The target was DltE, a putative oxidoreductase from Bacteroidota, and the sequence used may represent just one domain of it. The site in question was mostly helical, with strand and loop residues at its margins. The binder was a three-helix miniprotein of 84 residues.

Target sequence: MINVTSGLAFVPYTKVPVYSATKAFFHSFTLSLQYLLQSKNIEVIEIIPPALNTDLGGKGLHDAAPPVSDFIQAIFNQLQAGKTELTFSFSEVLVKANPEELKSAFQRLNPS

Starting binder: GISMKRLKDLIAAVGEMRVKAQQYDLDDSEESKKELLRGMYDVLEAMEELIDDTDEEDRELIEENLGSNNMSQLKAIIKMLENQ

Here is the predicted structure of the unmutated complex.
Amino acid sequence: MINVTSGLAFVPYTKVPVYSATKAFFHSFTLSLQYLLQSKNIEVIEIIPPALNTDLGGKGLHDAAPPVSDFIQAIFNQLQAGKTELTFSFSEVLVKANPEELKSAFQRLNPS
Amino acid sequence: GISMKRLKDLIAAVGEMRVKAQQYDLDDSEESKKELLRGMYDVLEAMEELIDDTDEEDRELIEENLGSNNMSQLKAIIKMLENQ
Repeated sequence: MINVTSGLAFVPYTKVPVYSATKAFFHSFTLSLQYLLQSKNIEVIEIIPPALNTDLGGKGLHDAAPPVSDFIQAIFNQLQAGKTELTFSFSEVLVKANPEELKSAFQRLNPS
Repeated sequence: GISMKRLKDLIAAVGEMRVKAQQYDLDDSEESKKELLRGMYDVLEAMEELIDDTDEEDRELIEENLGSNNMSQLKAIIKMLENQ
């Protein structure tokens, strides 16, 4: 079972606060599914792409998408390493960020 | 044990809610907001049905895992949407 969430689960975009909250919910729900389905020997894999322009209401913070081939290769490499939380580019930074780094990322995404 | 039928229903309801949340992000309309609220209430109902249909020996564990966390989060979002 593969669930695709978003970097917005970790750092909300205040222009879309409800949408950001639903992404945080979906990340939390994915963690619940990993636990609930473990007893049935069902592995739940979470893929956390970087925040996309569609996540940001069409804003141009990340106007150039990374090559799809680089994203796919990174996901396969992490699957082969046995990881269940799969990240790429900026989402890798957000997942590993400490509270101070998350505050800085929030201020960068939501200036002024 | 856990009812697999109810779990599949819940996963489907969450998927539908995600599509409605994406649409609301795109157009920020009252209609898409109503659709998103409907999807969120459908998820809550599916969670309650899963808990109710789970065998008594497992029900407390499922209720702790979903009810006090995921349901509370979703109820807070619903309240915020309804107050806009």

On the target, the site centered on the helical stretch from Pro17 to Lys40, bordered by Met1 to Val4 and by Thr54 to Gly57. All structures and binding outcomes here were predicted by computer, and none was measured. Each step made one or more changes to the template, meaning the best binder so far.

Step 1 made L7W in the binder's first helix. The starting design had no dependable position on the target, so Leu7 had no known partners. Predicted affinity held after L7W, and the template stayed. The larger, aromatic side chain left the placement just as uncertain.

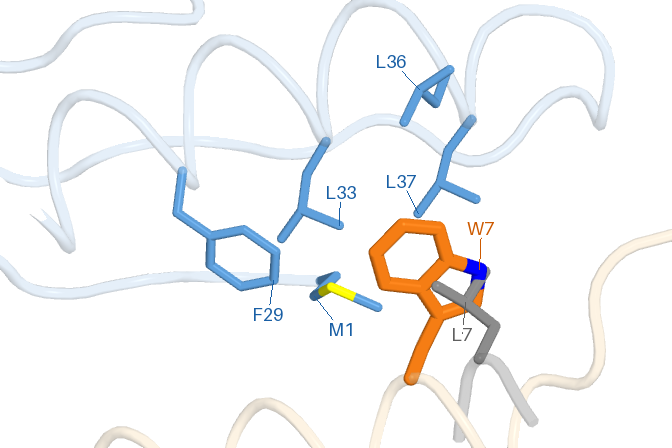
L7W near target Met1, Phe29, Leu33, Leu36 and Leu37, with the old side chain gray, the new one orange and the target's residues blue. Only one of the repeated predictions is pictured each time, with dashes for its possible hydrogen bonds; some don't hold up in repeat predictions, and the text doesn't count them.

Step 2 examined L66Y/L74Q, replacing two third-helix leucines with no assignable contacts. Predicted binding was diminished, and the pair was dropped. The variant had no reliable placement either, so contacts could not explain the decline.

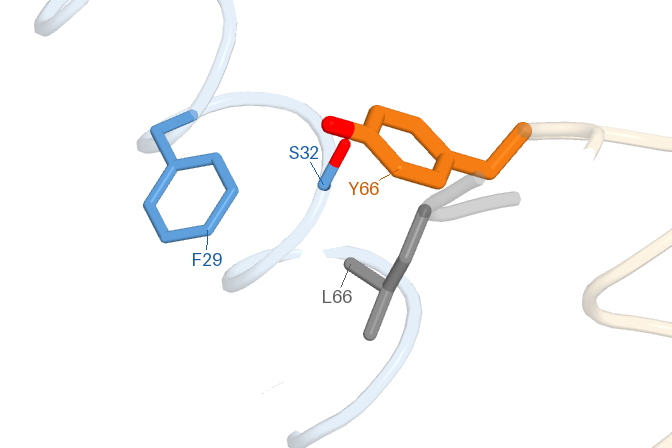
L66Y near target Phe29 and Ser32, with the old binder laid onto the new pose.

Step 3 made M47Q/N70S, in the second and third helices, where neither original residue had established partners. The pair was predicted to be neutral for binding and was not kept. A more polar side chain at 47 and a shorter one at 70 left the complex unsettled.

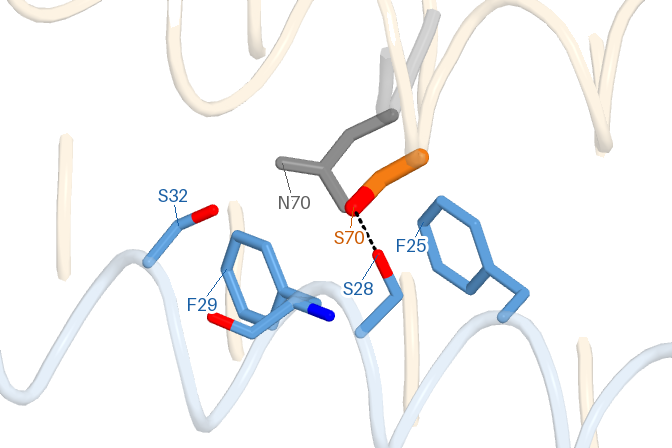
N70S near target Phe25, Ser28, Phe29 and Ser32.

Step 4 made I11V in the first helix, again at a residue with no trustworthy contacts. The variant was expected to bind about as well as the template, which remained the starting design. Removing one carbon brought no clear binding arrangement.

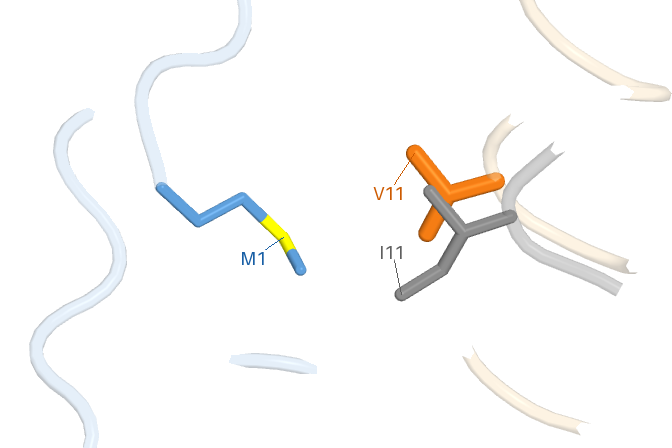
I11V beside target Met1.

Step 5 made M17F, also in the first helix, where the methionine had no defined partners. As a result, predicted affinity increased greatly, and this variant became the template. The binder now took a definite position, with its Phe17 against target Thr22, Phe25 and Phe26. A rigid aromatic ring probably fitted this phenylalanine-rich patch more precisely than a flexible methionine could, anchoring the surrounding helices.

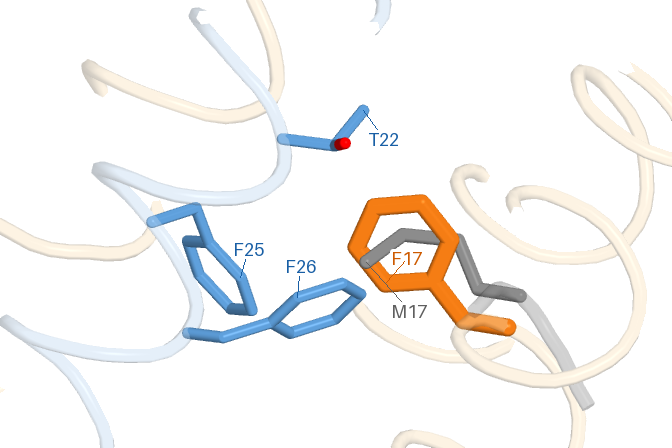
M17F with target Thr22, Phe25 and Phe26.

Step 6 examined L61N/L66R/L74I in the third helix. Binder Leu61 had rested on target Tyr35, binder Leu66 had grazed target Phe29, Ser32 and Leu36, and binder Leu74 had lain against target Phe25. Modelled binding was sharply diminished, and the template stayed. The binder no longer docked reliably. Polar and charged groups may have suited this largely nonpolar face poorly, although no single change could be blamed.

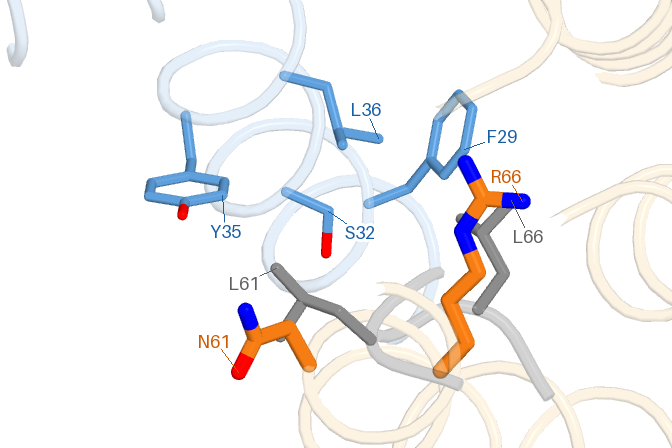
L66R and L61N with target Phe29, Ser32, Tyr35 and Leu36.

Step 7 made R18M in the first helix. Binder Arg18 had leaned on target Phe26 and hydrogen-bonded to the backbone of target Val4. The change was predicted to be strongly unfavorable and was discarded. Methionine still met Phe26 but could not supply the hydrogen bond. The interface also shifted: binder Val14 traded target Phe29 for Phe25, binder Phe17 left target Phe26, and binder Asp25 left target Leu56, while binder Ala21 and Gln22 gained target Val18 and Tyr19, respectively. In this template, the arginine's bond may have helped hold the helix in register.

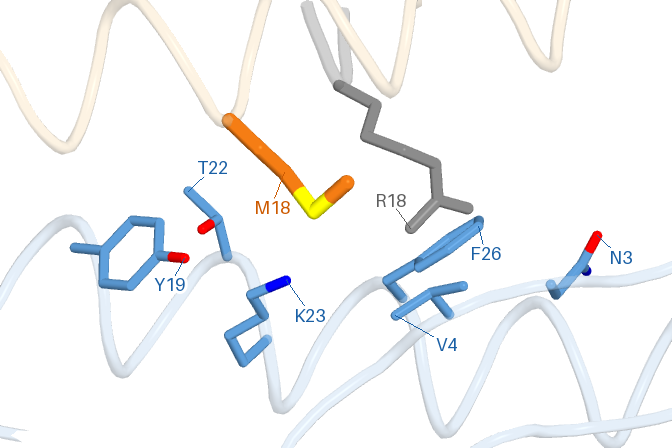
R18M with target Asn3, Val4, Thr22 and Phe26.

Step 8 made I11M/F17M. Binder Ile11 had contacted target Met1 and Leu33, and binder Phe17 had occupied the patch at target Thr22, Phe25 and Phe26. The variant was expected to bind far less avidly than the template and was set aside. Its placement became uncertain. Losing the ring was the likeliest cause, given step 5, though I11M was not tested separately.

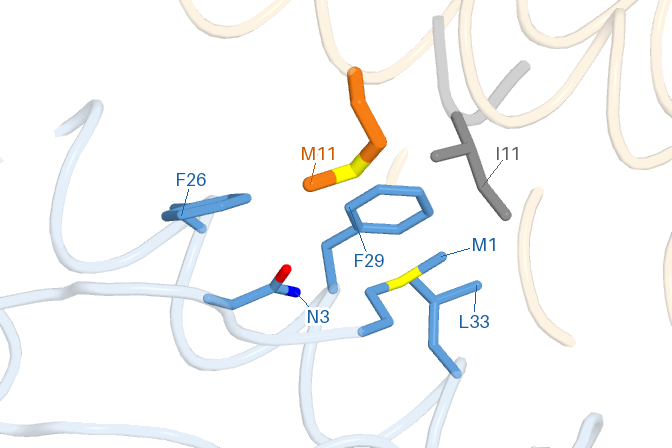
I11M with target Met1, Phe26, Phe29 and Leu33.

Step 9 made V14I/L36I/L81A, one change in each helix. Binder Val14 had sat against target Phe26 and Phe29, while target Val18 had been touched lightly by binder Leu36 and more fully by binder Leu81. Predicted affinity fell steeply, so none was retained. No convincing complex formed. Isoleucine may have crowded the target's rings, or alanine may have left a gap over its Val18, but the effects could not be separated.

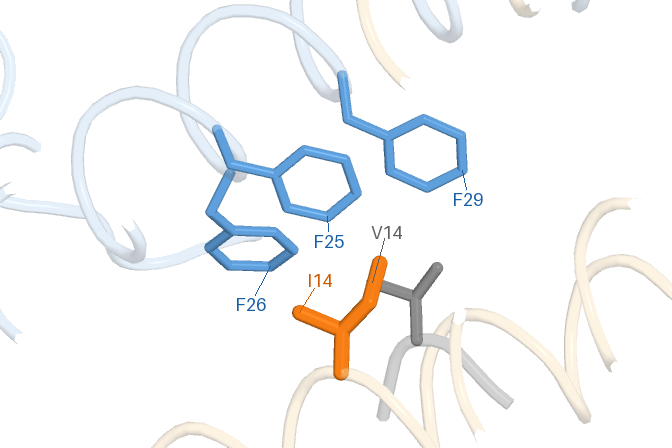
V14I with target Phe25, Phe26 and Phe29.

Step 10 examined L66I alone, at the third-helix leucine that only brushed target Phe29, Ser32 and Leu36. Predicted binding was essentially unaffected, and the template stayed. The isoleucine settled on target Leu36, while binder Asn70 lost touch with target Phe25. Either of these similarly sized nonpolar side chains apparently served here.

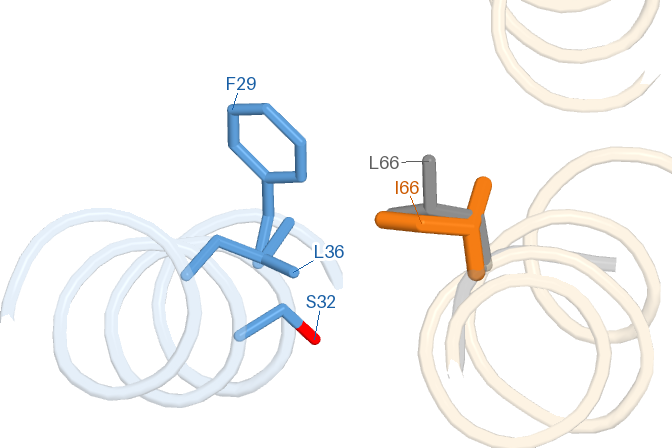
L66I with target Phe29, Ser32 and Leu36.

Step 11 made I77L in the third helix, where binder Ile77 had covered target Ala21 and Thr22. The change was computed to be unfavorable for binding and was not adopted. Leucine kept the same partners, but binder Asp25, Gln73 and Met80 lost their respective contacts with target Leu56, Phe25 and Pro17. Moving the side chain's branch point probably altered how the whole binder sat.

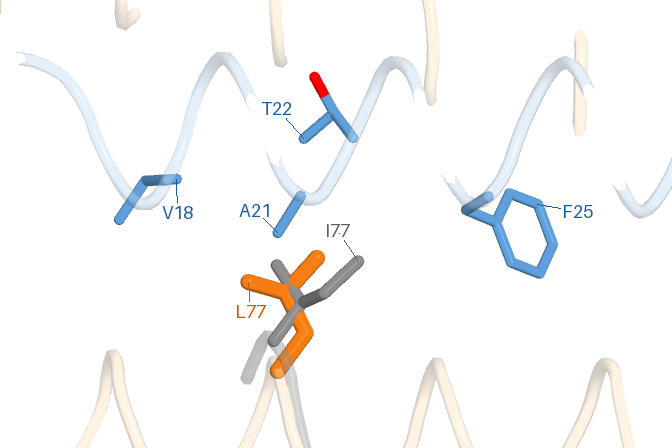
I77L with target Val18, Ala21, Thr22 and Phe25.

Step 12 made I11A/D25F in the first helix. Binder Ile11 had touched target Met1 and Leu33, and binder Asp25 had lain against target Tyr19 and Leu56. The variant was predicted to bind about as well as the template, which was retained. Alanine scarcely reached target Met1, whereas the new phenylalanine kept the aspartate's partners and added target Val16. Binder Arg18 gained packing with target Val4 and binder Leu66 with target Phe29 and Leu36, while binder Asn70 left target Phe25. Gains and losses may have cancelled, or both changes may have mattered little.

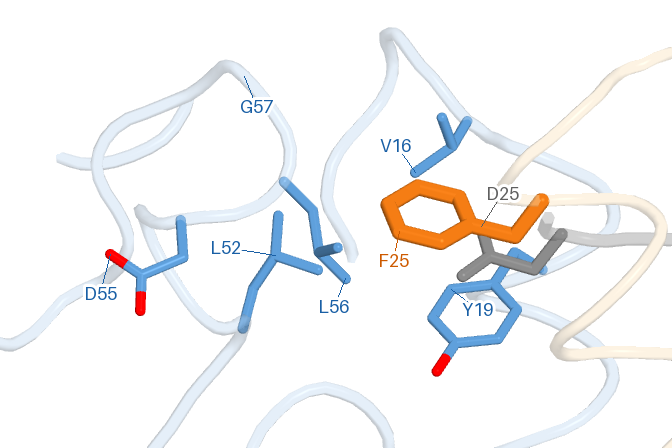
D25F with target Val16, Tyr19, Asp55 and Leu56.

Step 13 made D25A/N69R. Binder Asp25 had contacted target Tyr19 and Leu56, and binder Asn69, in the third helix, had hydrogen-bonded to target Ser28. Predicted affinity increased, and both changes joined M17F in the template. Alanine kept only target Tyr19, while arginine hydrogen-bonded to target Ser28, including its backbone, and to Ser32. Binder Leu66 gained packing with target Phe29 and binder Met80 with target Ala21, though binder Asn70 left target Phe25. Arginine's reach may have helped, as may removing a negative charge near target Asp55; neither change was isolated.

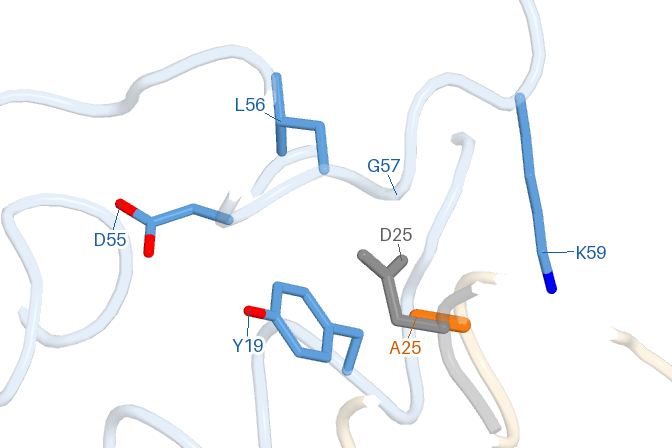
D25A with target Tyr19, Asp55, Leu56 and Gly57.

Step 14 examined N65M in the third helix, where the asparagine had only skimmed target Ser32 and Tyr35. Modelled binding was little affected, and the template stayed. Methionine lay against both and against target Leu36, and binder Val14 and Asn70 gained target Phe25. However, binder Ile62 left target Leu36, binder Leu66 left target Phe29, and binder Arg69 lost its bond to the backbone of target Ser28. The new packing seemed to come at its neighbors' expense.

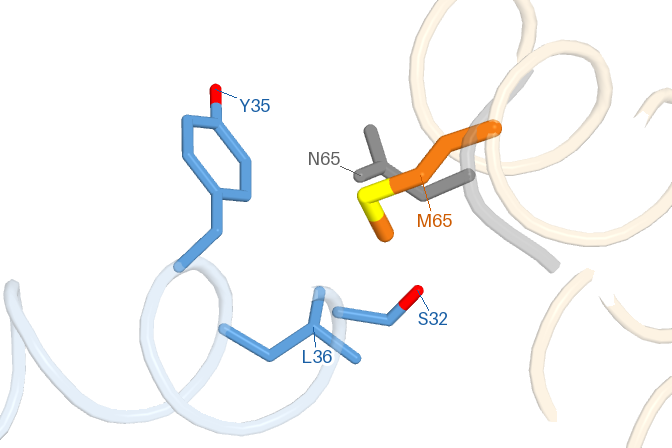
N65M with target Ser32, Tyr35 and Leu36.

Step 15 made E64A/N65M. Binder Glu64 had no persistent partner, and binder Asn65 again began in faint contact with target Ser32 and Tyr35. The pair was predicted to be neutral and was not kept. Ala64 likewise stayed clear of the target, and the methionine packed as before. Binder Asn70 gained target Phe25, binder Ile62 left target Leu36, and binder Arg69 lost bonds to target Ser32 and the Ser28 backbone. Comparison with step 14 suggested that the charge at 64 mattered little.

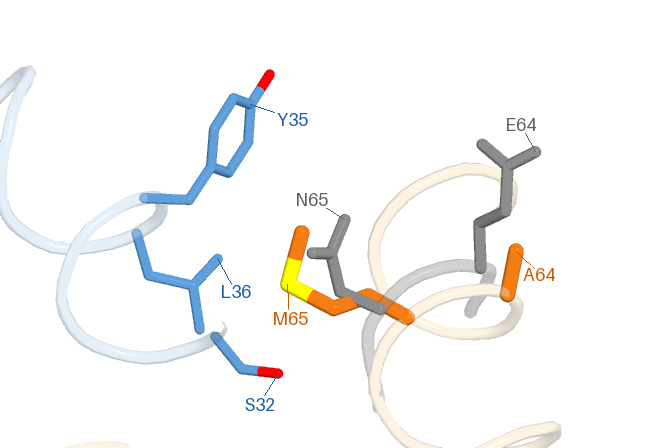
N65M and E64A with target Ser32, Tyr35 and Leu36.

Step 16 made V14E/L26Y/L74F. Binder Val14 had contacted target Phe26 and Phe29, binder Leu26 had met target Gly57, and binder Leu74 had rested on target Phe25. The variant was expected to bind much less avidly than the template and was dropped. It had no dependable placement. Burying a carboxylate against aromatic rings is generally costly, making V14E a plausible cause, but the two bulkier substitutions could also have interfered.

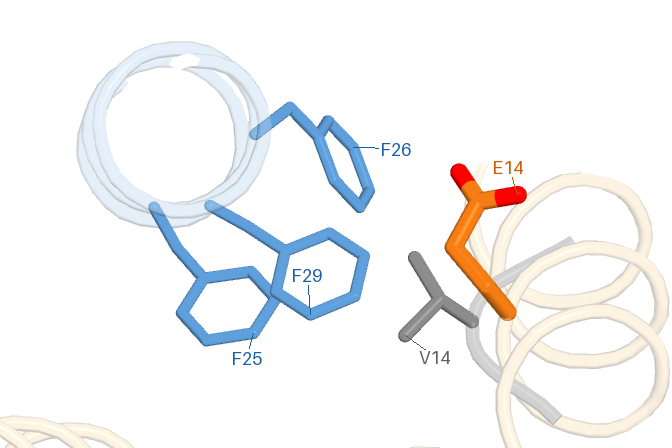
V14E with target Phe25, Phe26 and Phe29, the variant laid onto the earlier design's pose.

Step 17 made I11L/M80F. Binder Ile11 had touched target Met1 and Leu33, and binder Met80, in the third helix, had spanned target Pro17, Val18 and Ala21. Predicted affinity held, as did the template. Leucine exchanged target Leu33 for Phe29, and phenylalanine retained only target Val18. Binder Gln22 gained a hydrogen bond to the backbone of target Asp55, and binder Asn70 gained target Phe25. Both positions appeared to tolerate another nonpolar shape.

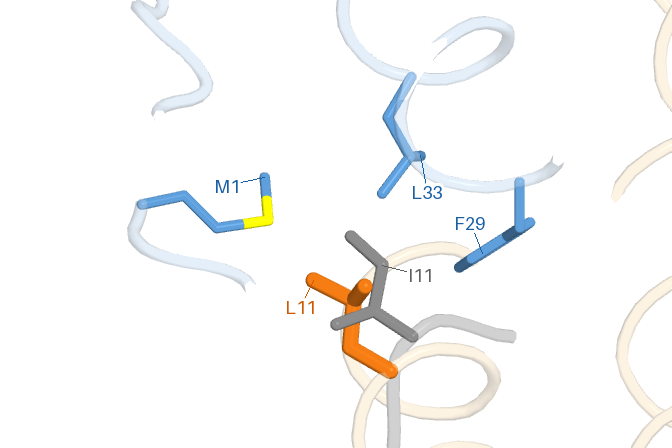
I11L with target Met1, Phe29 and Leu33.

Step 18 examined A25H/L50Y/N65M. Binder Ala25 had touched target Tyr19, binder Leu50 in the second helix had no lasting contact, and binder Asn65 had grazed target Ser32 and Tyr35. Predicted binding was enhanced, and all three changes entered the template.

The histidine lay against target Val16, Tyr19 and Asp55 and hydrogen-bonded to the backbone of target Thr54 and Asp55. Binder Tyr50, Met65 and Leu7 all reached target Leu36, with the methionine also covering target Ser32 and Tyr35. The losses at binder Ile62, Leu66 and Arg69 seen in step 14 recurred. Since N65M alone had been neutral, the gain probably required the histidine, the tyrosine or both. Histidine's ability to pack and hydrogen-bond at once plausibly suited this partly polar edge.

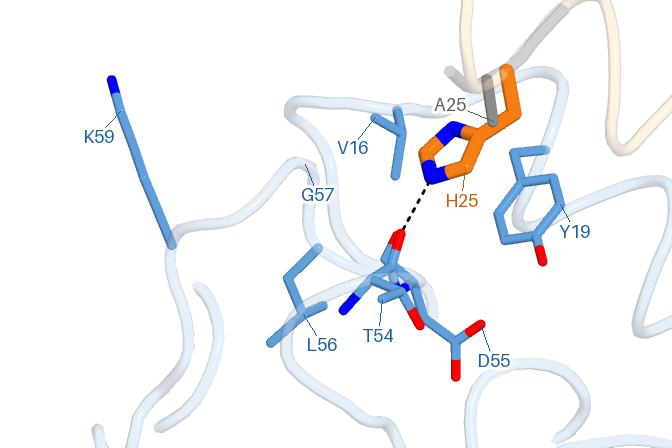
A25H with target Val16, Tyr19, Thr54 and Asp55.

Step 19 made R18M/D55P/E82D. In this template, binder Arg18 rested on target Phe26 without its earlier bond to target Val4. Binder Asp55, in a loop, and binder Glu82, in the third helix, had no regular partners. The set was predicted to be neutral for binding, and the template stayed. The methionine met target Thr22 and Phe26, while the other new residues remained off the interface. Binder Val14 gained target Phe25, binder Phe17 left target Phe26, and binder Gln73 lost its hydrogen bond to target Ser28. R18M may have been tolerated here, unlike in step 7, because the arginine had no bond left to lose, although the accompanying changes could have contributed.

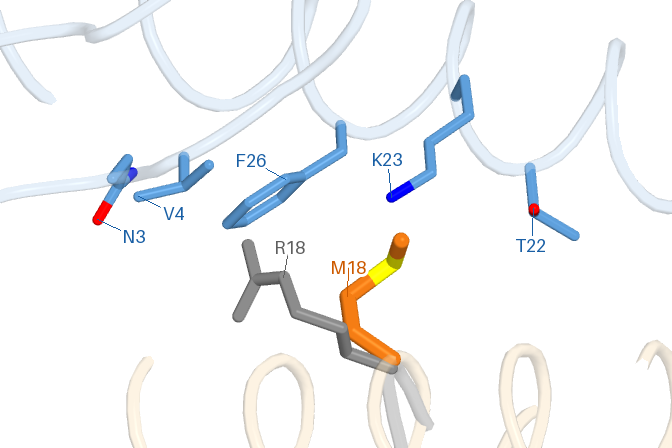
R18M with target Asn3, Val4, Thr22 and Phe26.

The best design was therefore the template from step 18, differing from the start by M17F/D25H/L50Y/N65M/N69R. It was predicted to bind far better than the starting design, with a confidently modelled interface.

Final binder: GISMKRLKDLIAAVGEFRVKAQQYHLDDSEESKKELLRGMYDVLEAMEEYIDDTDEEDRELIEEMLGSRNMSQLKAIIKMLENQ

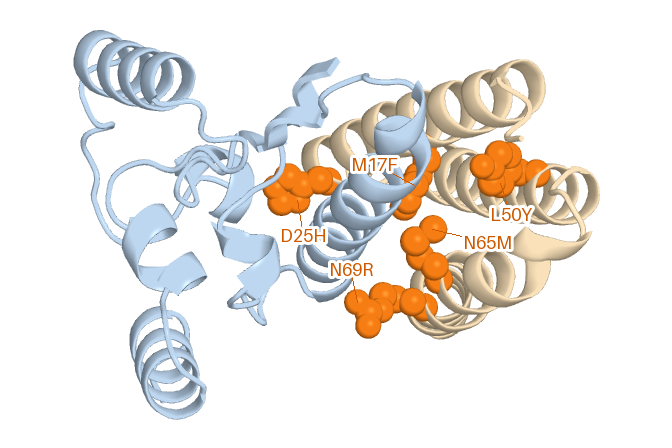
The whole final complex, with the target pale blue, the binder pale orange and the side chains that differ from the start as orange spheres.

The predictions favored, above all, nonpolar coverage of target Phe25, Phe26 and Phe29. Phenylalanine at binder position 17 was the only change to improve predicted binding by itself, and binder Leu10, Val14, Met47 and Leu74 completed that core. Isoleucine was preferred to leucine at binder position 77, over target Ala21 and Thr22. On either side, binder Met80 and Leu81 covered target Val18, while binder Leu7, Tyr50, Leu61 and Met65 covered the patch at target Tyr35 and Leu36.

Polar side chains were favored where they found partners. Binder His25 bonded to the backbone of target Thr54 and Asp55, binder Gln22 to target Tyr19, binder Gln73 to target Ser28, and binder Asn70 to target Ser28 and Ser32. Binder Arg69 was carried forward but was not among the final contacts, and binder Arg18 seemed most valuable when it reached the backbone of target Val4.

The predictions argued against giving up the ring at binder position 17. More tentatively, because the changes came in groups, they argued against charged residues at binder positions 14 and 66 and against replacing binder Val14 or Leu74. Extra packing at the edges did not by itself raise predicted affinity, so the favored binder kept its nonpolar core intact and combined packing with hydrogen bonds around it.